# Pairing a minibinder with an acidic sheet edge

An exposed β-strand offers backbone hydrogen bonds, but water already satisfies them, so a binder must also suit the side chains around the strand. On this target, a DUF3194 domain-containing protein from unclassified Candidatus Bathyarchaeota, the strand and its neighboring helix mix many acidic groups with nonpolar and basic ones. The chemical problem is to cover that surface without burying charges that have no partner.

The target sequence is: MKVSEREYSKLNRSPTEQELETVCASAEDAARNIIFKKFDPKQITDLDITIEAYGDKPLTLIVDISICPRNSNSDLTKLIDVACNEALRAADMKMKELKIA

The starting minibinder, 88 residues long, is: MRLLAEEERLEERVVALRWDLRDDDGRVESLPFGFLFVSVRRGADGRPRRVRLRAVEPQFAVESPAEAEEAEREARRRVAEQRRRFLQ

A model of the two together, with the target as the first chain:
Amino acid sequence: MKVSEREYSKLNRSPTEQELETVCASAEDAARNIIFKKFDPKQITDLDITIEAYGDKPLTLIVDISICPRNSNSDLTKLIDVACNEALRAADMKMKELKIA
Amino acid sequence: MRLLAEEERLEERVVALRWDLRDDDGRVESLPFGFLFVSVRRGADGRPRRVRLRAVEPQFAVESPAEAEEAEREARRRVAEQRRRFLQ
């Protein structure tokens, strides 16, 4: 399990609810894609990806990933770190695309 | 004075998650593999204060519409338990 966060202290404007959902969805999709490059869906018994966006000045984005592989006790720390970083990178890109940041 | 006003607008919805698998021939297959729960908590001014997305994978492979319905029910139960923690 890993919790990563990013703060946005200087936004061009306040995002709407739909824009925050879109940003969070982009982050979740990026994390999910990283994980499923490593694992076939049937190799995972439990995958929980939580993306939270809260606050205003600053806006805080939190990424929380928890994985339970079916047949592996391998160290997943590096995979989770990569997935969290890609989630944050995707969020940054979507924020810029929407002209919020 | 009531702090609860900011919590009156907790809204949740569920979206089925799909991904596209590309085989060696370039064909794309779109399969359901999980559910996305979106929660929004609004302040008294109607602006979002917190948006949470949670992706939940089913505990079993989904191979039919009936299994998809069962997987959605299971995912809703799991999220409902954690919603209680979110509100605390």

All structures and binding outcomes here are computed predictions, with no experiment behind them.

In the starting model, the binder's third strand pairs with the target, joining binder R49, V51, L53 and A55 through their backbones to target G55, A53, I51 and I49. Each step makes several changes to the binder and is judged against the parent sequence, meaning the best design so far.

## The acidic helix and the margins of the site

Step 1 changes R to K at position 13 and R to M at position 78. Binder R13 forms a salt bridge with target E21, while R78, on the binder's helix, grazes target D46. The modeled complex suggests that the pair leaves binding about the same, and the parent sequence stays. The variant cannot be placed reliably, though lysine's positive charge may let it stand in for arginine.

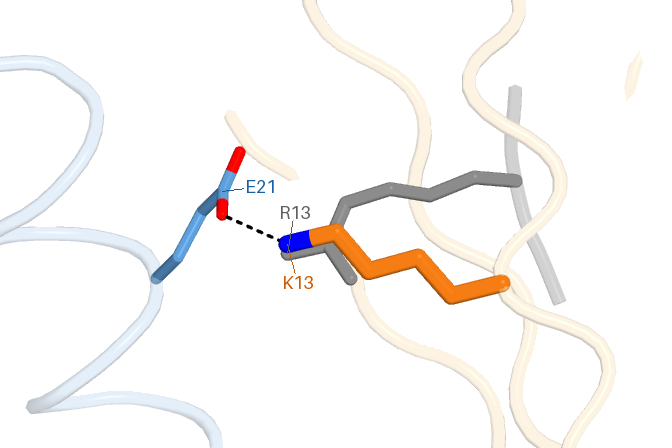
R to K at position 13 beside target E21, with the old side chain gray, the new one orange and the target blue. Only one of the repeated predictions is pictured each time, with dashes for its possible hydrogen bonds; a bond that most other predictions lack is treated as absent in the text.

Step 2 changes R to W at position 18, V to N at position 56 and F to S at position 86. Only V56 reaches the target, brushing its L47 and D48. The predicted binding outlook is likely negative, and the changes are dropped. No dependable structure emerges; asparagine may suit the pairing strand less well than valine, or the other changes may disturb the fold.

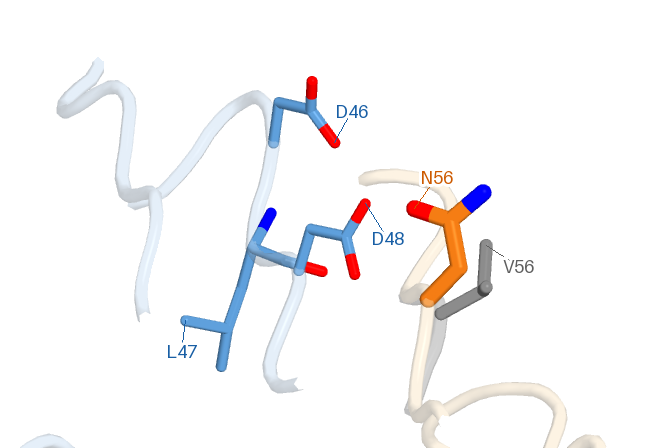
V to N at position 56, with target D46, L47 and D48.

Step 3 changes F to L at position 33, R to S at position 47 and P to V at position 48. Binder F33 has no stable target contact, while in the loop R47 grazes target S14 and P48 rests against target E17 and L20. Predicted affinity is level with the parent sequence, which is retained. Binder V48 touches E17 but not L20, and L33 and S47 make no lasting contact, so the loop seems tolerant of some variation.

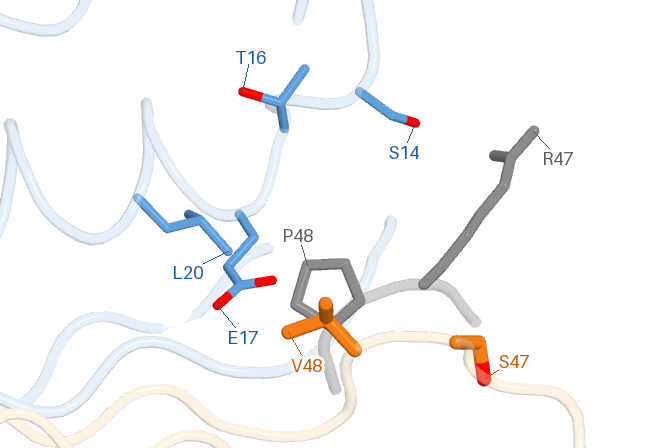
P to V at position 48 and R to S at position 47, with target S14, T16, E17 and L20.

Step 4 changes E to D at position 11 and E to M at position 63. Neither glutamate contacts the target consistently. The variant is predicted to bind more weakly than the parent sequence and is set aside. Its placement is uncertain, and the contacts do not explain the loss.

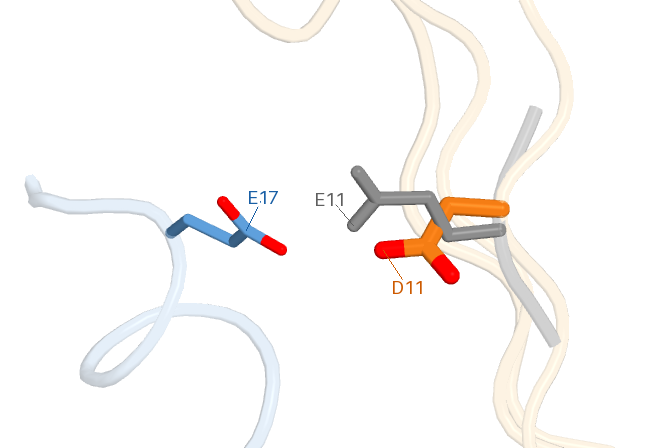
E to D at position 11, with target E17.

## Where the paired strands meet the helix

Step 5 changes V to S at position 40 and V to I at position 51. Binder V40 lies against target E17, and V51 sits on target L20 and E21 while pairing with A53. The predicted effect on binding is a reduction, so both valines stay. There is no trustworthy pose to inspect, but serine may give up nonpolar contact, or isoleucine may crowd the helix.

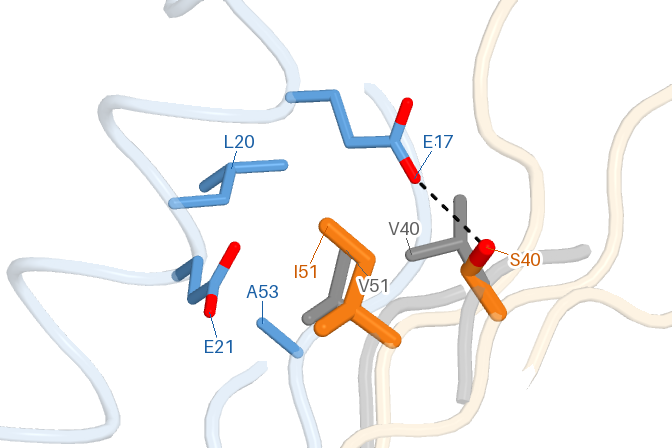
V to I at position 51 and V to S at position 40, with target E17, L20, E21 and A53.

Step 6 changes V to M at position 40 and A to I at position 61. The valine touches target E17, and the alanine has no steady partner. This variant is expected to bind worse and is discarded, with its geometry unresolved. Both a small polar and a long flexible replacement for V40 now appear in weaker predictions, which may indicate a preference for compact, β-branched valine, although neither is tested alone.

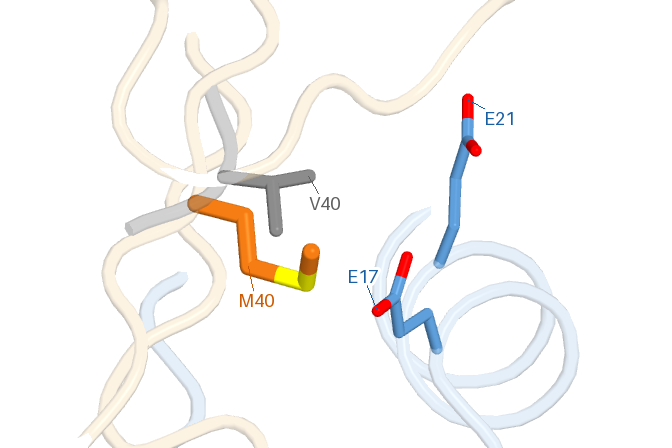
V to M at position 40, with target E17 and E21.

Step 7 changes V to D at position 38, V to L at position 51 and R to K at position 54. Binder V38 touches target E21, V51 touches target L20 and E21, and R54 forms a salt bridge with target D48. Modeling suggests little change in binding, and the parent sequence stands. Two changes are conservative, but aspartate near E21 ought to be repelled; without a reliable pose, its apparent tolerance is unexplained.

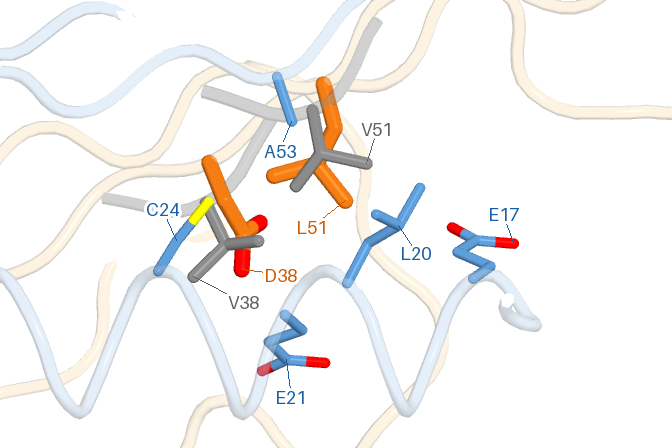
V to L at position 51 and V to D at position 38, with target E17, L20, E21, C24 and A53.

Step 8 changes R to M at position 52 and L to F at position 53. Binder R52 lies across target T50 and forms a salt bridge with E52, while binder L53 fits against target C24 and A25. The computed outlook for binding is likely negative, and neither change is kept. No clear arrangement is predicted, but methionine cannot keep the salt bridge, and phenylalanine may be too bulky against the helix.

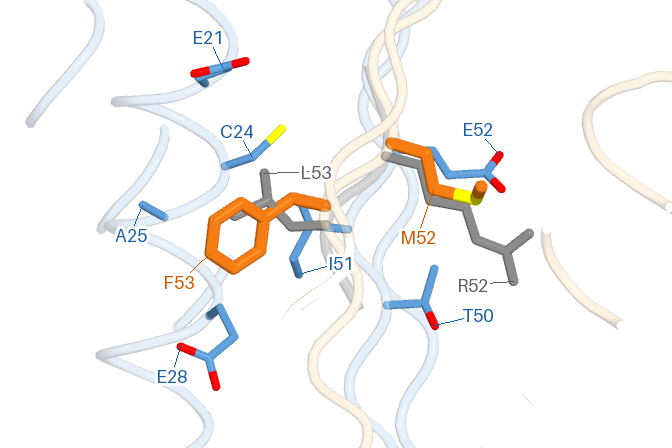
L to F at position 53 and R to M at position 52, with target residues including C24, A25, T50 and E52.

## The patch around target F36

Step 9 changes V to R at position 15 and Q to F at position 59. Binder V15 has no regular contact, and Q59 only skims target T45, D46 and R70. Predicted affinity shows a gain, and this variant becomes the parent sequence.

Binder F59 now nestles among target F36, P41, I44, T45 and D46, with backbone hydrogen bonds to T45 and R70. Binder R15 forms a salt bridge with target E28, though near the like charge of target R32, and binder E29 comes to touch target K42. Burying an aromatic ring in a partly nonpolar patch is a plausible source of the gain, but the new salt bridge may share the credit.

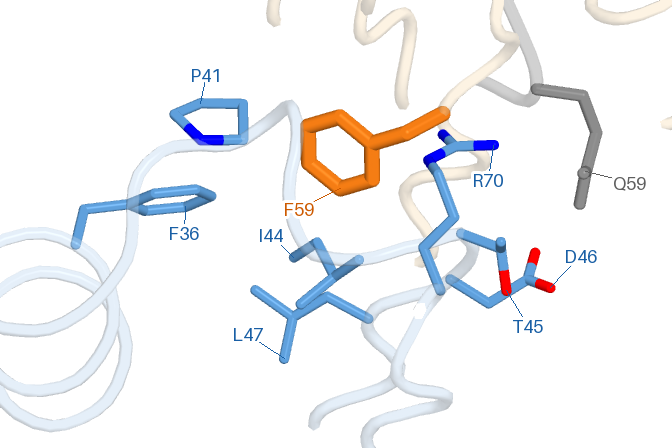
Q to F at position 59, with target residues including F36, P41, I44, T45 and R70.

Step 10 changes E to R at position 29 and E to D at position 57. Binder E29 touches target K42; E57 lies against target R32, forms a salt bridge with it and pairs with the backbone of target L47. Binding is expected to be on par with the parent sequence, which is unchanged. Binder R29 loses the contact, while D57 keeps the salt bridge and backbone bond, which may be enough to hold this stretch.

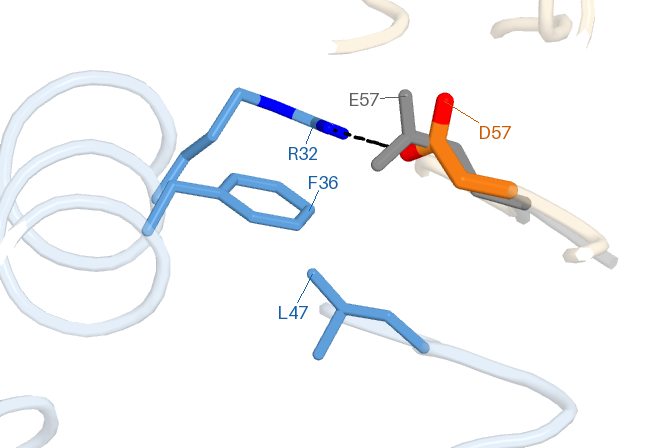
E to D at position 57, with target R32, F36 and L47.

Step 11 changes V to N at position 38 and A to E at position 61. Binder V38 rests on target E21, and A61 just reaches target R70. The computed effect on binding is a large reduction, and the variant is rejected. It has no dependable pose, and the cause is unclear: glutamate could in principle pair with R70, and V38 is replaced without evident cost in step 7, albeit in an earlier parent sequence.

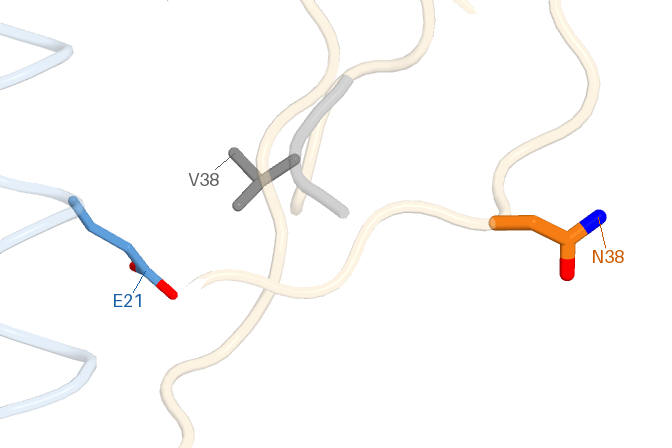
V to N at position 38 beside target E21, with the variant laid onto the earlier design's pose.

Step 12 changes A to N at position 55 and F to M at position 59. Binder A55 sits against target E28 while pairing with I49, and F59 occupies the patch around target F36. The variant is predicted to bind worse and is not carried forward. Its contacts cannot be assigned, but asparagine may crowd the helix, and methionine may cover the patch less well than a flat ring.

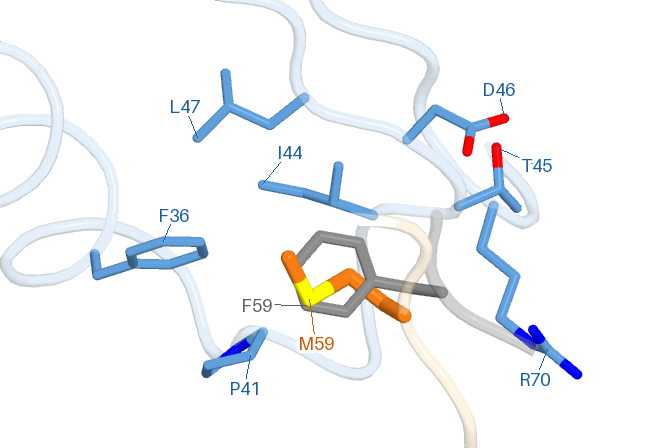
F to M at position 59, with target residues including F36, P41, I44 and T45.

Step 13 changes R to I at position 50, R to Y at position 52 and F to L at position 59. Binder R50 lies on target E52 and Y54, R52 forms its salt bridge with target E52, and F59 covers the patch. The model suggests much looser binding, so the parent sequence stays. No convincing pose remains; removing two positive charges beside an acidic strand along with the aromatic ring may weaken separate parts of the interface at once.

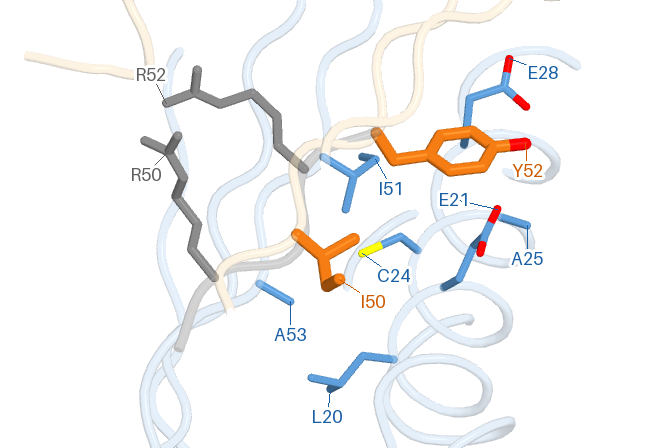
R to Y at position 52 and R to I at position 50, with target residues including L20, C24, I51 and A53.

## The ends of the pairing strand and their neighbors

Step 14 changes P to V at position 48, P to L at position 58 and A to D at position 61. Binder P48 touches target E17 and L20, P58 brushes target T45 and D46, and A61 grazes target R70. The predicted binding outlook is strongly positive, and all three changes enter the parent sequence.

Binder V48 touches target E17, L58 settles against target D46, and D61 forms a salt bridge with target R70. Elsewhere, binder R9 gains a salt bridge to E17, while F59 loses contact with D46. Since V48 also appears in the neutral step 3, the other two changes are likelier contributors. Replacing proline may regularize the strand, and aspartate supplies a charge partner. Negative charge at position 61 is no guarantee, however, as the glutamate variant in step 11 shows.

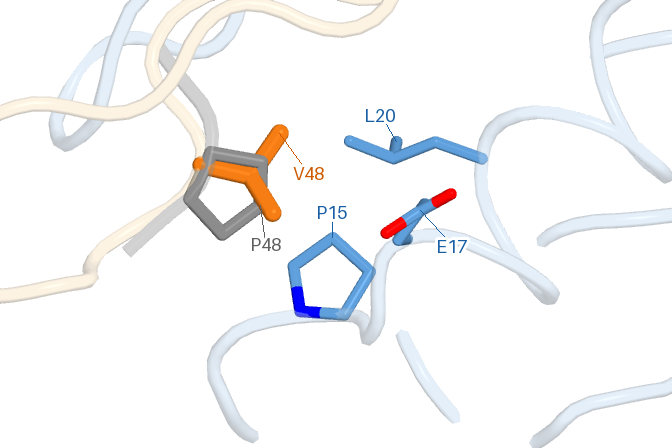
P to V at position 48, with target P15, E17 and L20.

Step 15 changes P to R at position 32 and E to H at position 57. Binder P32 has no consistent contact, and E57 holds a salt bridge to target R32 and a backbone bond to target L47. The result is a gain in predicted affinity, and both changes are kept.

The binder shifts, bringing its R32 against target F36 and its H57 against target R32, F36 and L47, with the backbone bond intact. The salt bridge at position 57 goes, as does one between binder R9 and target E21. Broader packing around F36 may outweigh those losses, though neither change is isolated.

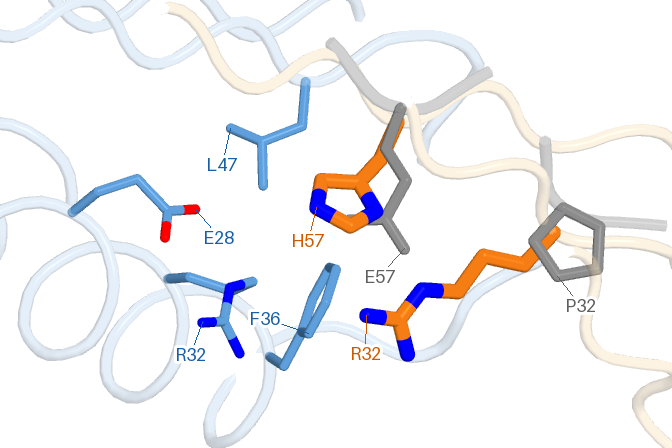
E to H at position 57 and P to R at position 32, with target E28, R32, F36 and L47.

Step 16 changes E to R at position 29 and F to R at position 59. Binder E29 now forms a salt bridge with target K42, and F59 contacts target F36, P41, I44 and T45. The variant is expected to bind more weakly, and the parent sequence is retained.

In a shifted pose, binder R29 has no stable partner. Binder R59 keeps the backbone pairing with target T45, hydrogen-bonds to the K42 backbone and touches K42, T45 and R70, but leaves the nonpolar residues. Lost burial, repulsion from R70 and the missing salt bridge could all contribute.

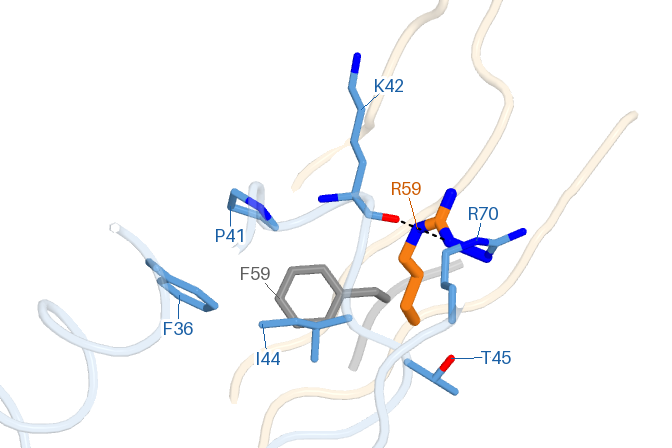
F to R at position 59, with target F36, P41, K42, I44, T45 and R70.

## The whole interface

The best design comes from step 15, carries the changes of steps 9, 14 and 15, and is predicted to bind far better than the start, with a confidently modeled interface.

Its sequence is: MRLLAEEERLEERVRALRWDLRDDDGRVESLRFGFLFVSVRRGADGRVRRVRLRAVHLFFDVESPAEAEEAEREARRRVAEQRRRFLQ

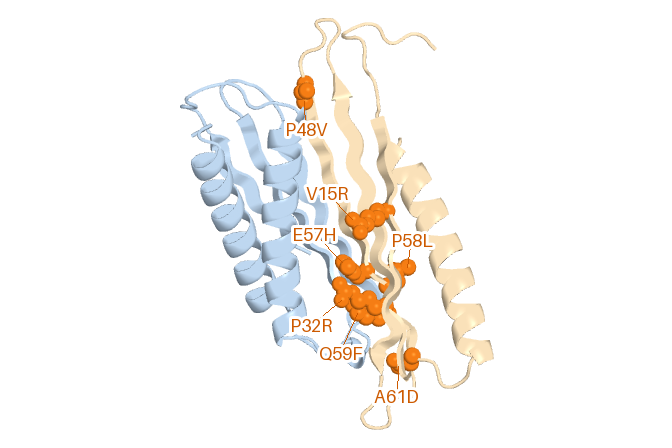
The final complex, with the target pale blue, the binder pale orange and side chains that differ from the start as orange spheres.

The predictions favor a long binder strand paired with the target from binder position 49 to 59. Its helix-facing side carries modest nonpolar residues, V51, L53 and A55, supported by V38 and V40 on the neighboring strand. Farther along, rings at positions 57 and 59 join binder R32 in covering the patch around target F36, with leucine rather than proline between them.

Around this core, the models favor matched charges: binder R13, R42, R52, R54 and R78 meet target E21, E17, E52, D48 and D46, while binder E29 and D61 meet target K42 and R70. They disfavor variants that replace F59 with methionine, leucine or arginine, remove the charge at position 52, replace V40, or enlarge positions 53 or 55. Because every step combines changes, each of these single-position preferences remains an inference.